# Mutational analysis of a minibinder against ribosomal protein uS11

The target was small ribosomal subunit protein uS11 from *Mycoplasma capricolum* subsp. *capricolum*.

Target sequence: MANPKPQAKKKIKKNIPKGIAHIHSTFNNTIVTVSDEKGNVLSWSSAGAIGFKGSKKSTPYAAQLISEAAAKGAMDNGVKTVSVEVKGPGPGRDAAIRALQMAGLEITSIKDTTPIPHNGVRPRKRPRG

Starting binder sequence: SEEERRRAERELRAIMAKPEITVTDVIDGALDIATLGSLEFFLEFYDVLQEKVPDNLVNTFVEMVEAEDPELYARVMRYFDANQ

Computed backbone of the complex, before any changes:
Amino acid sequence: MANPKPQAKKKIKKNIPKGIAHIHSTFNNTIVTVSDEKGNVLSWSSAGAIGFKGSKKSTPYAAQLISEAAAKGAMDNGVKTVSVEVKGPGPGRDAAIRALQMAGLEITSIKDTTPIPHNGVRPRKRPRG
Amino acid sequence: SEEERRRAERELRAIMAKPEITVTDVIDGALDIATLGSLEFFLEFYDVLQEKVPDNLVNTFVEMVEAEDPELYARVMRYFDANQ
């Protein structure tokens, strides 16, 4: 049986002083999400959410704006401090981190959770080109 | 590219197989769905999330897909409207 139709969530402001900022930075996009410690999302933003397209989605400038938007939404929910989890090699990761701090959030820690690629896939055949 | 789509599919299936799905996994899944652009993968992942994560995260996933792939989102909404 199909699940119920997705519906827009009612926006309820909370007072959550401590959050977790999740920065996902890929070659194609940046998403910044602030959640509480239980995994409830308080605010988020992305290049698509702020209207960037194509290659502009993965720039440090886009990452700055995305992070500012997510931080503002989090502070509207009372967030004062965040621990930061950064994932991915994208060019905007440092810009996003700095933008959280400049928007007014206190960063308590930064953890890089980028998966290390298995560069152990060794060529099994002689390179030809 | 086809390689990006294959990677997105592998990651999405790995996430769906986890006993617990985290906020990070939901975000990764939304990006994977936007890369794939597939109604079928959206519906499959949506069903998994409905069973495994709180409604807040399910709704956030849908919002992320709407922002990153509005054409897919429109197809999703038409699918549910047609099957009401």

All structures and binding effects described here were predicted by computation, and none was measured experimentally.

## 1. p.Val76Ala

On computational assessment, p.Val76Ala seemed to help binding, and it was carried forward. Neither valine nor alanine at this position in binder helix 5 made steady contact with the target, so contacts did not explain the gain. Alanine's greater helix propensity may have contributed.

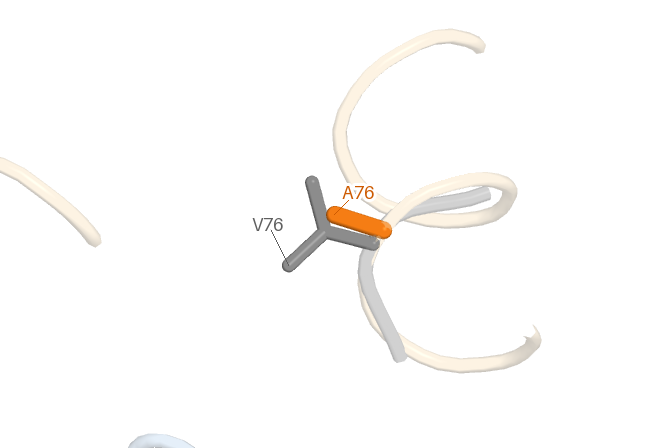
The site of p.Val76Ala, with the old side chain gray and the new one orange; target residues, blue in other close-ups, were too distant to draw. Throughout, dashed lines are the polar contacts of just the one model drawn; the text follows the consensus of the predictions, so the two can differ.

## 2. p.Ile27Tyr and p.Leu31Trp

Together, p.Ile27Tyr and p.Leu31Trp appeared severely detrimental to predicted binding and were discarded. In binder helix 2, Ile27 had rested against target His24, Ile31 and Thr33, and Leu31 against target Ile31. The mutant could not be placed reliably on the target, leaving its contacts unknown. One or both aromatic rings may have been too bulky for this strand surface.

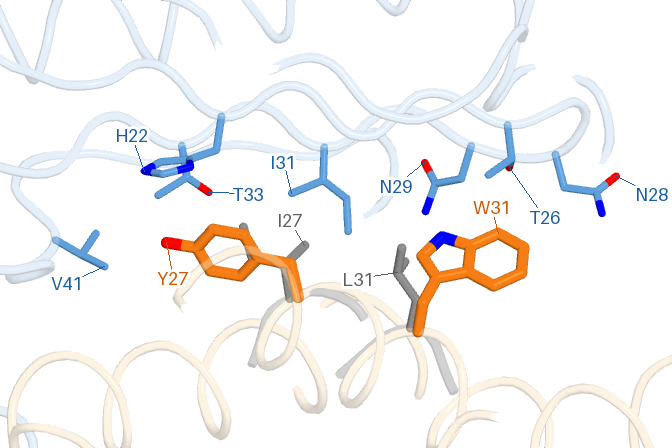
Mutations p.Ile27Tyr and p.Leu31Trp, with target residues including His22, Asn29, Ile31 and Thr33.

## 3. p.Thr24Ser, p.Gln50Ala and p.Glu68Asp

Carrying p.Thr24Ser, p.Gln50Ala and p.Glu68Asp, the design was predicted to bind more strongly than the running best, and all three mutations were kept. In binder helix 2, Thr24 had packed against target His24, whereas Ser24 hydrogen-bonded to it through both side chain and backbone. In helix 3, binder Ala50 still touched target Asn3 but lacked glutamine's hydrogen bond.

In helix 4, binder Glu68 had hydrogen-bonded to target Asn29, Ser46 and the Gly48 backbone, and formed a salt bridge with target Lys57. The shorter Asp68 retained only the bond to Asn29. Elsewhere, binder Leu31 gained contact with target Asn29, while binder Asp28 lost its bond to target His24. Serine's new bonds may have outweighed the losses, but no mutation was tested alone.

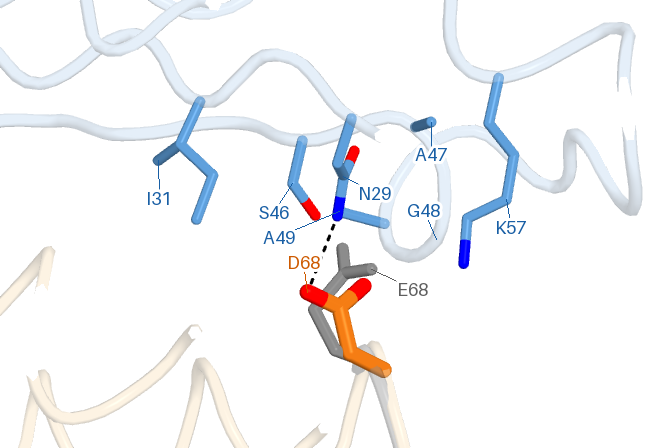
Mutation p.Glu68Asp, with target residues including Asn29, Ser46, Gly48 and Lys57.

## 4. p.Phe41Leu

When modelled, p.Phe41Leu seemed binding-neutral and was not retained. Neither side chain at this position in binder helix 3 engaged the target persistently, consistent with a tolerated hydrophobic exchange outside the interface.

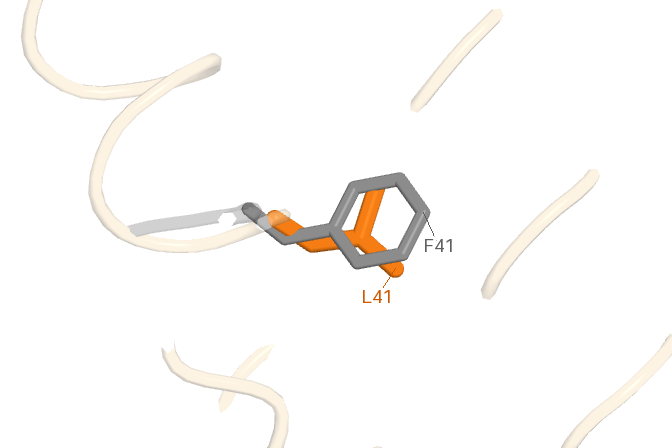
The site of p.Phe41Leu, with no target residue near enough to draw.

## 5. p.Ser24His, p.Ala50His and p.Asn56Val

The combination of p.Ser24His, p.Ala50His and p.Asn56Val appeared highly detrimental to computed binding and was dropped. The binder's new His24 hydrogen-bonded to target His22, His24 and Glu85, and its His50 reached target Pro4 as well as Asn3. In helix 4, however, binder Asn56 had touched target Asn40 and bonded to the Val41 backbone, and the nonpolar valine did neither. The added contacts thus did not ensure improvement, although the responsible mutation remained unidentified.

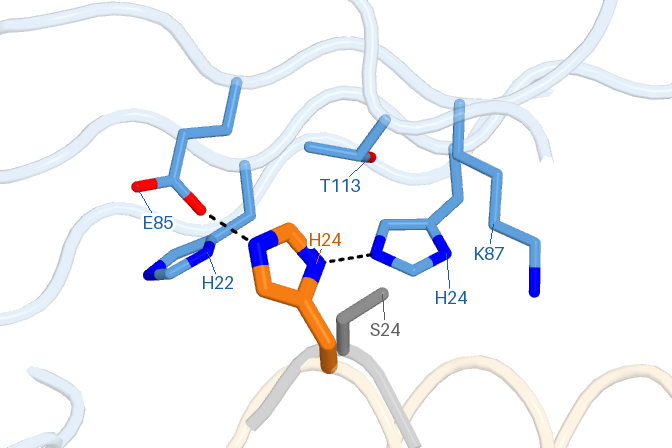
Mutation p.Ser24His, with target His22, His24, Glu85, Lys87 and Thr113.

## 6. p.Asn59Thr

With p.Asn59Thr, the design was expected to bind much like the running best, which stayed in place. Asn59 in binder helix 4 had only grazed target Pro6, Gln7 and Lys9, and threonine brushed the latter two. Such marginal contact probably left little to gain or lose.

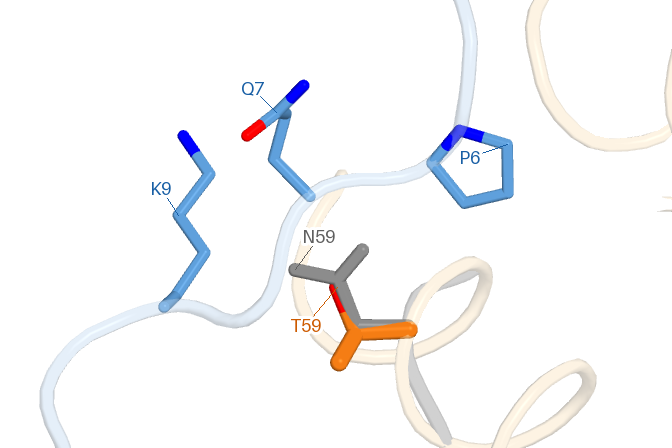
Mutation p.Asn59Thr beside target Pro6, Gln7 and Lys9.

## 7. p.Asp55Tyr

In the prediction, p.Asp55Tyr seemed to leave binding about unchanged, and it was not adopted. Asp55 in binder helix 4 had formed a salt bridge with target Lys9, whereas tyrosine hydrogen-bonded to the backbone of target Gln7. Both interactions with this amino-terminal loop may have been of modest value.

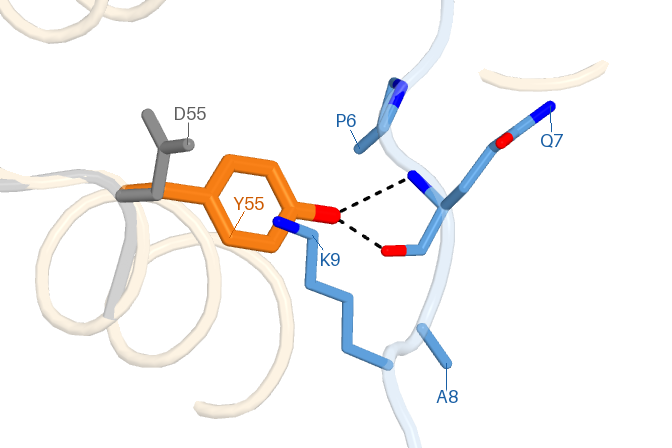
Mutation p.Asp55Tyr beside target Pro6, Gln7, Ala8 and Lys9.

## 8. p.Ser24Asp

The mutation p.Ser24Asp appeared inconsequential for predicted binding, so serine remained. Where serine had bonded only to target His24, aspartate bonded to target His22 as well, and binder Asp28 regained its bond to target His24. However, the new carboxylate lay near target Glu85, and repulsion between them may have offset these gains.

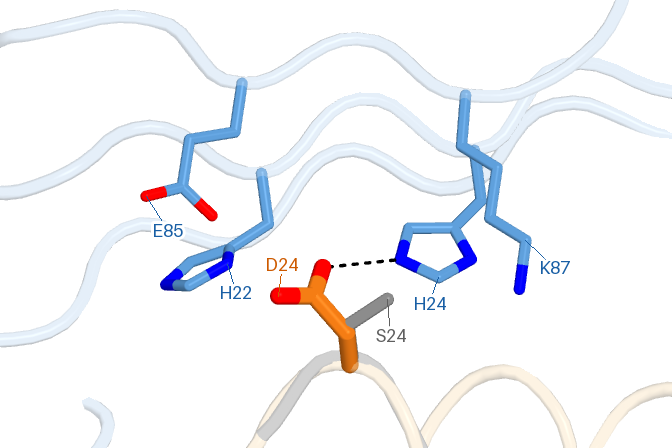
Mutation p.Ser24Asp, with target His22, His24, Glu85 and Lys87.

## 9. p.Asn56Tyr and p.Phe80Ser

Carrying p.Asn56Tyr and p.Phe80Ser, the design was predicted to be a far weaker binder than the running best and was rejected. Binder Tyr56 touched and hydrogen-bonded to target Asn40 but lacked asparagine's bond to the Val41 backbone. In helix 5, binder Ser80 lost phenylalanine's packing against target Lys5 and Pro6, while binder Tyr46 released target Asn3 and Pro4. A looser hold on the target's strand, its amino-terminal loop or both could have explained the decline.

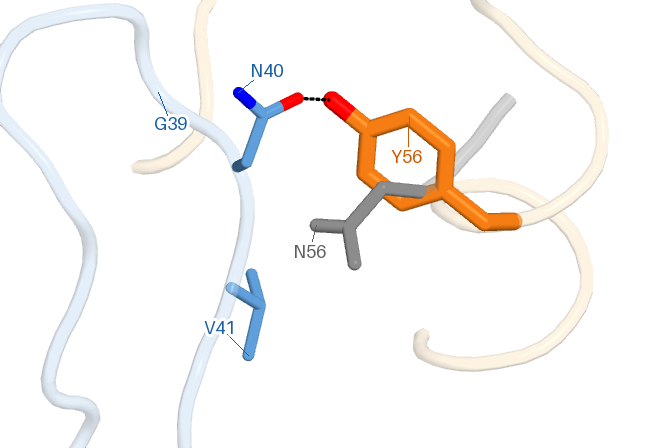
Mutation p.Asn56Tyr beside target Gly39, Asn40 and Val41.

## 10. p.Asn56Leu and p.Met64Ser

On modelling, p.Asn56Leu with p.Met64Ser seemed to hurt binding, and neither was kept. Binder Leu56, whose side chain cannot hydrogen-bond, lost the contacts with target Asn40 and Val41. Further along helix 4, binder Ser64 still met target Trp44, but presumably offered the indole ring less nonpolar surface than methionine had. Either change could have been responsible.

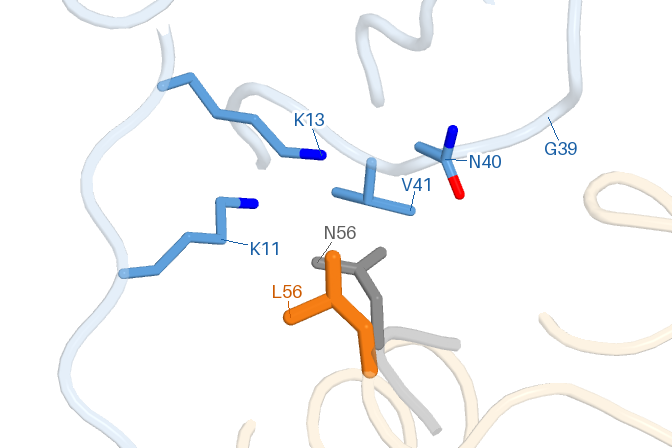
Mutation p.Asn56Leu, with target residues including Gly39, Asn40 and Val41.

## 11. p.Asp55Pro

The mutation p.Asp55Pro appeared to matter little for computed binding and was set aside. Proline removed the salt bridge to target Lys9 without forming a lasting contact of its own. Together with the tyrosine result, this suggested that the bridge was dispensable.

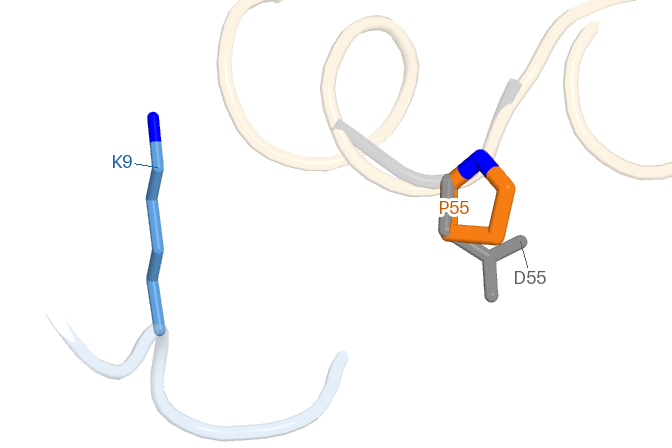
Mutation p.Asp55Pro beside target Lys9.

## 12. p.Glu63Trp

Bearing p.Glu63Trp, the design had about the same predicted affinity as the running best, which was retained. Glu63 in binder helix 4 had both packed against and hydrogen-bonded to target Trp44. Tryptophan lost the bond but lay against target Trp44 and Lys9, so broader packing may have compensated.

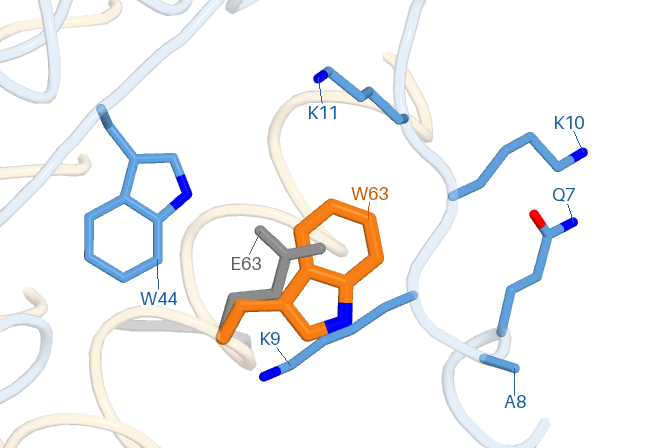
Mutation p.Glu63Trp, with target residues including Lys9 and Trp44.

## 13. p.Asn59Asp, p.Met64Phe and p.Phe80Trp

Assessed together, p.Asn59Asp, p.Met64Phe and p.Phe80Trp seemed to impair predicted binding and were discarded. Binder Asp59 stayed at the fringe, near target Gln7 and Lys9, and binder Trp80 preserved the packing against target Lys5 and Pro6. Binder Phe64 reached target Ile31 and Ser46 in addition to Trp44. These contacts did not explain the decline, although the larger rings may have fitted less comfortably.

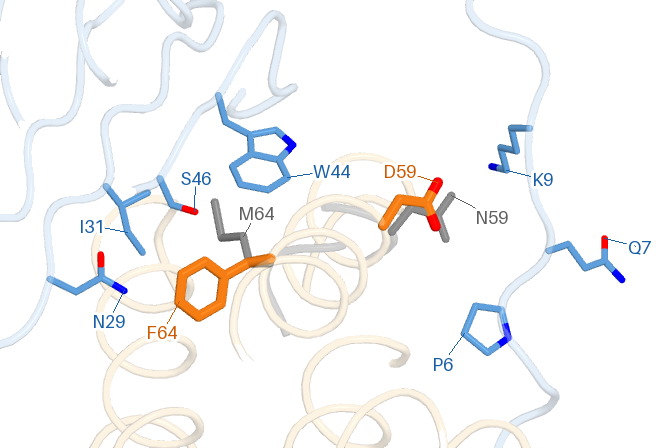
Mutations p.Met64Phe and p.Asn59Asp, with target residues including Gln7, Lys9, Ile31, Trp44 and Ser46.

## 14. p.Ser24His, p.Leu31Ile and p.Pro54Tyr

The set p.Ser24His, p.Leu31Ile and p.Pro54Tyr appeared detrimental to modelled binding and was not carried forward. The new histidine again bonded to target His22, His24 and Glu85. Isoleucine at binder position 31 kept leucine's contact with target Ile31 but lost that with Asn29. In a binder loop, Tyr54 skimmed target Lys38 as well as Asn40, which proline had also brushed. Histidine at binder position 24 had now accompanied two declines, suggesting a poor fit without proving one.

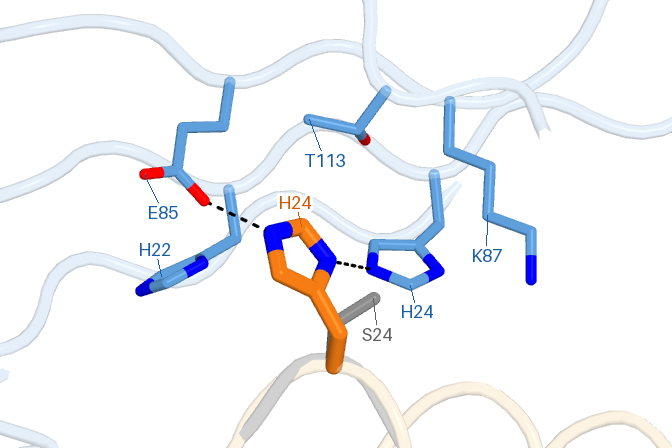
Mutation p.Ser24His, with target residues including His22, His24 and Glu85.

## 15. p.Asn56Arg, p.Phe80Leu and p.Asp81Met

Carrying p.Asn56Arg, p.Phe80Leu and p.Asp81Met, the design was predicted to bind about as well as the running best and did not replace it. None of the new side chains held a steady target contact. The binder thereby lost the contacts of Asn56 with target Asn40 and Val41, the packing of Phe80 against target Lys5 and Pro6, and the salt bridge from Asp81 in helix 5 to target Lys5.

The binder also shifted on the target, bringing its Met64 against target Ile31 and its Asp68 backbone into a hydrogen bond with target Lys57. This rearrangement may have compensated, which argued against binder Asn56 or Phe80 being indispensable.

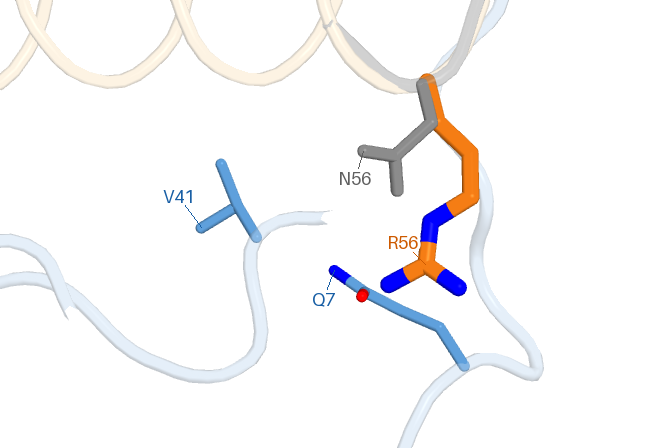
Mutation p.Asn56Arg, with the old binder superimposed on the new pose, beside target Gln7 and Val41.

## 16. p.Ala34Leu and p.Val58Thr

In the model, p.Ala34Leu with p.Val58Thr seemed to help binding, and both were kept. In binder helix 2, Leu34 lightly touched target Asn29, whereas alanine had made no steady contact. Position 58 in binder helix 4 engaged the target neither before nor after.

Elsewhere, binder Asp28 bonded to target His24, binder Met64 reached target Ile31, and the backbone of binder Asp68 bonded to target Lys57, while binder Ser24, Leu31 and Asn56 each gave up some contact. The benefit may therefore have been indirect, and it could not be assigned to either mutation.

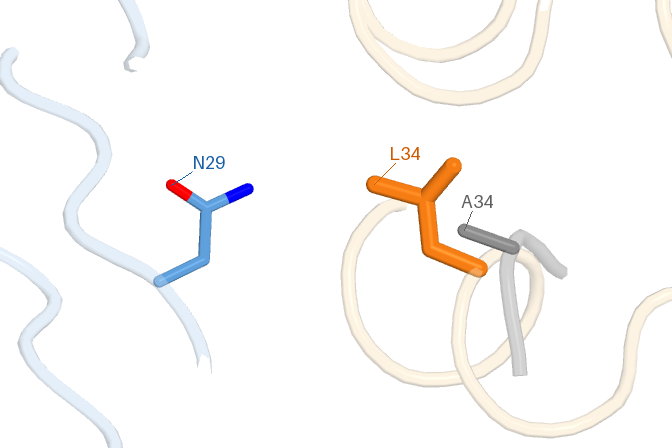
Mutation p.Ala34Leu beside target Asn29.

## The final design and the target's preferences

The best design combined p.Thr24Ser, p.Ala34Leu, p.Gln50Ala, p.Val58Thr, p.Glu68Asp and p.Val76Ala. It was predicted to bind far better than the starting design, and its interface was modelled with confidence.

Final binder sequence: SEEERRRAERELRAIMAKPEITVSDVIDGALDILTLGSLEFFLEFYDVLAEKVPDNLTNTFVEMVEADDPELYARAMRYFDANQ

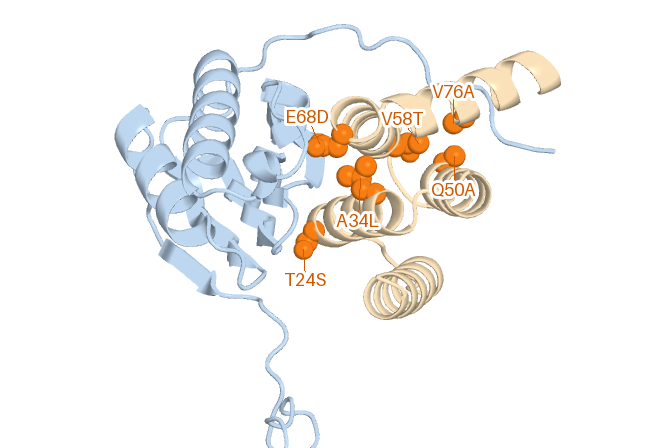
The final complex, with the target pale blue, the binder pale orange and side chains that differ from the start as orange spheres.

The predictions favored an interface carried by binder helices 2 and 4. In helix 2, aliphatic Val23, Ile27 and Leu31 covered the target surface around His22, His24, Ile31 and Thr33. The binder's small, polar Ser24 bonded to target His24, and its acidic Asp28 paired with target Lys87. In helix 4, the amide of Asn56 met the backbone of target Val41, while binder Thr60, Glu63, Met64 and Ala67 surrounded target Trp44. A short acidic side chain suited binder position 68, where aspartate ultimately engaged target Asn29, Ser46, Gly48 and Lys57.

The predictions disfavored paired aromatics at binder positions 27 and 31, along with combinations containing histidine at 24, serine or phenylalanine at 64, serine or tryptophan at 80, or valine, leucine or tyrosine at 56. None of these mutations was tested alone, so each warranted caution rather than exclusion. Single mutations at binder positions 41, 55, 59 and 63 made little difference. Overall, the models favored aliphatic packing bordered by short polar side chains over added aromatic bulk against the target's strands.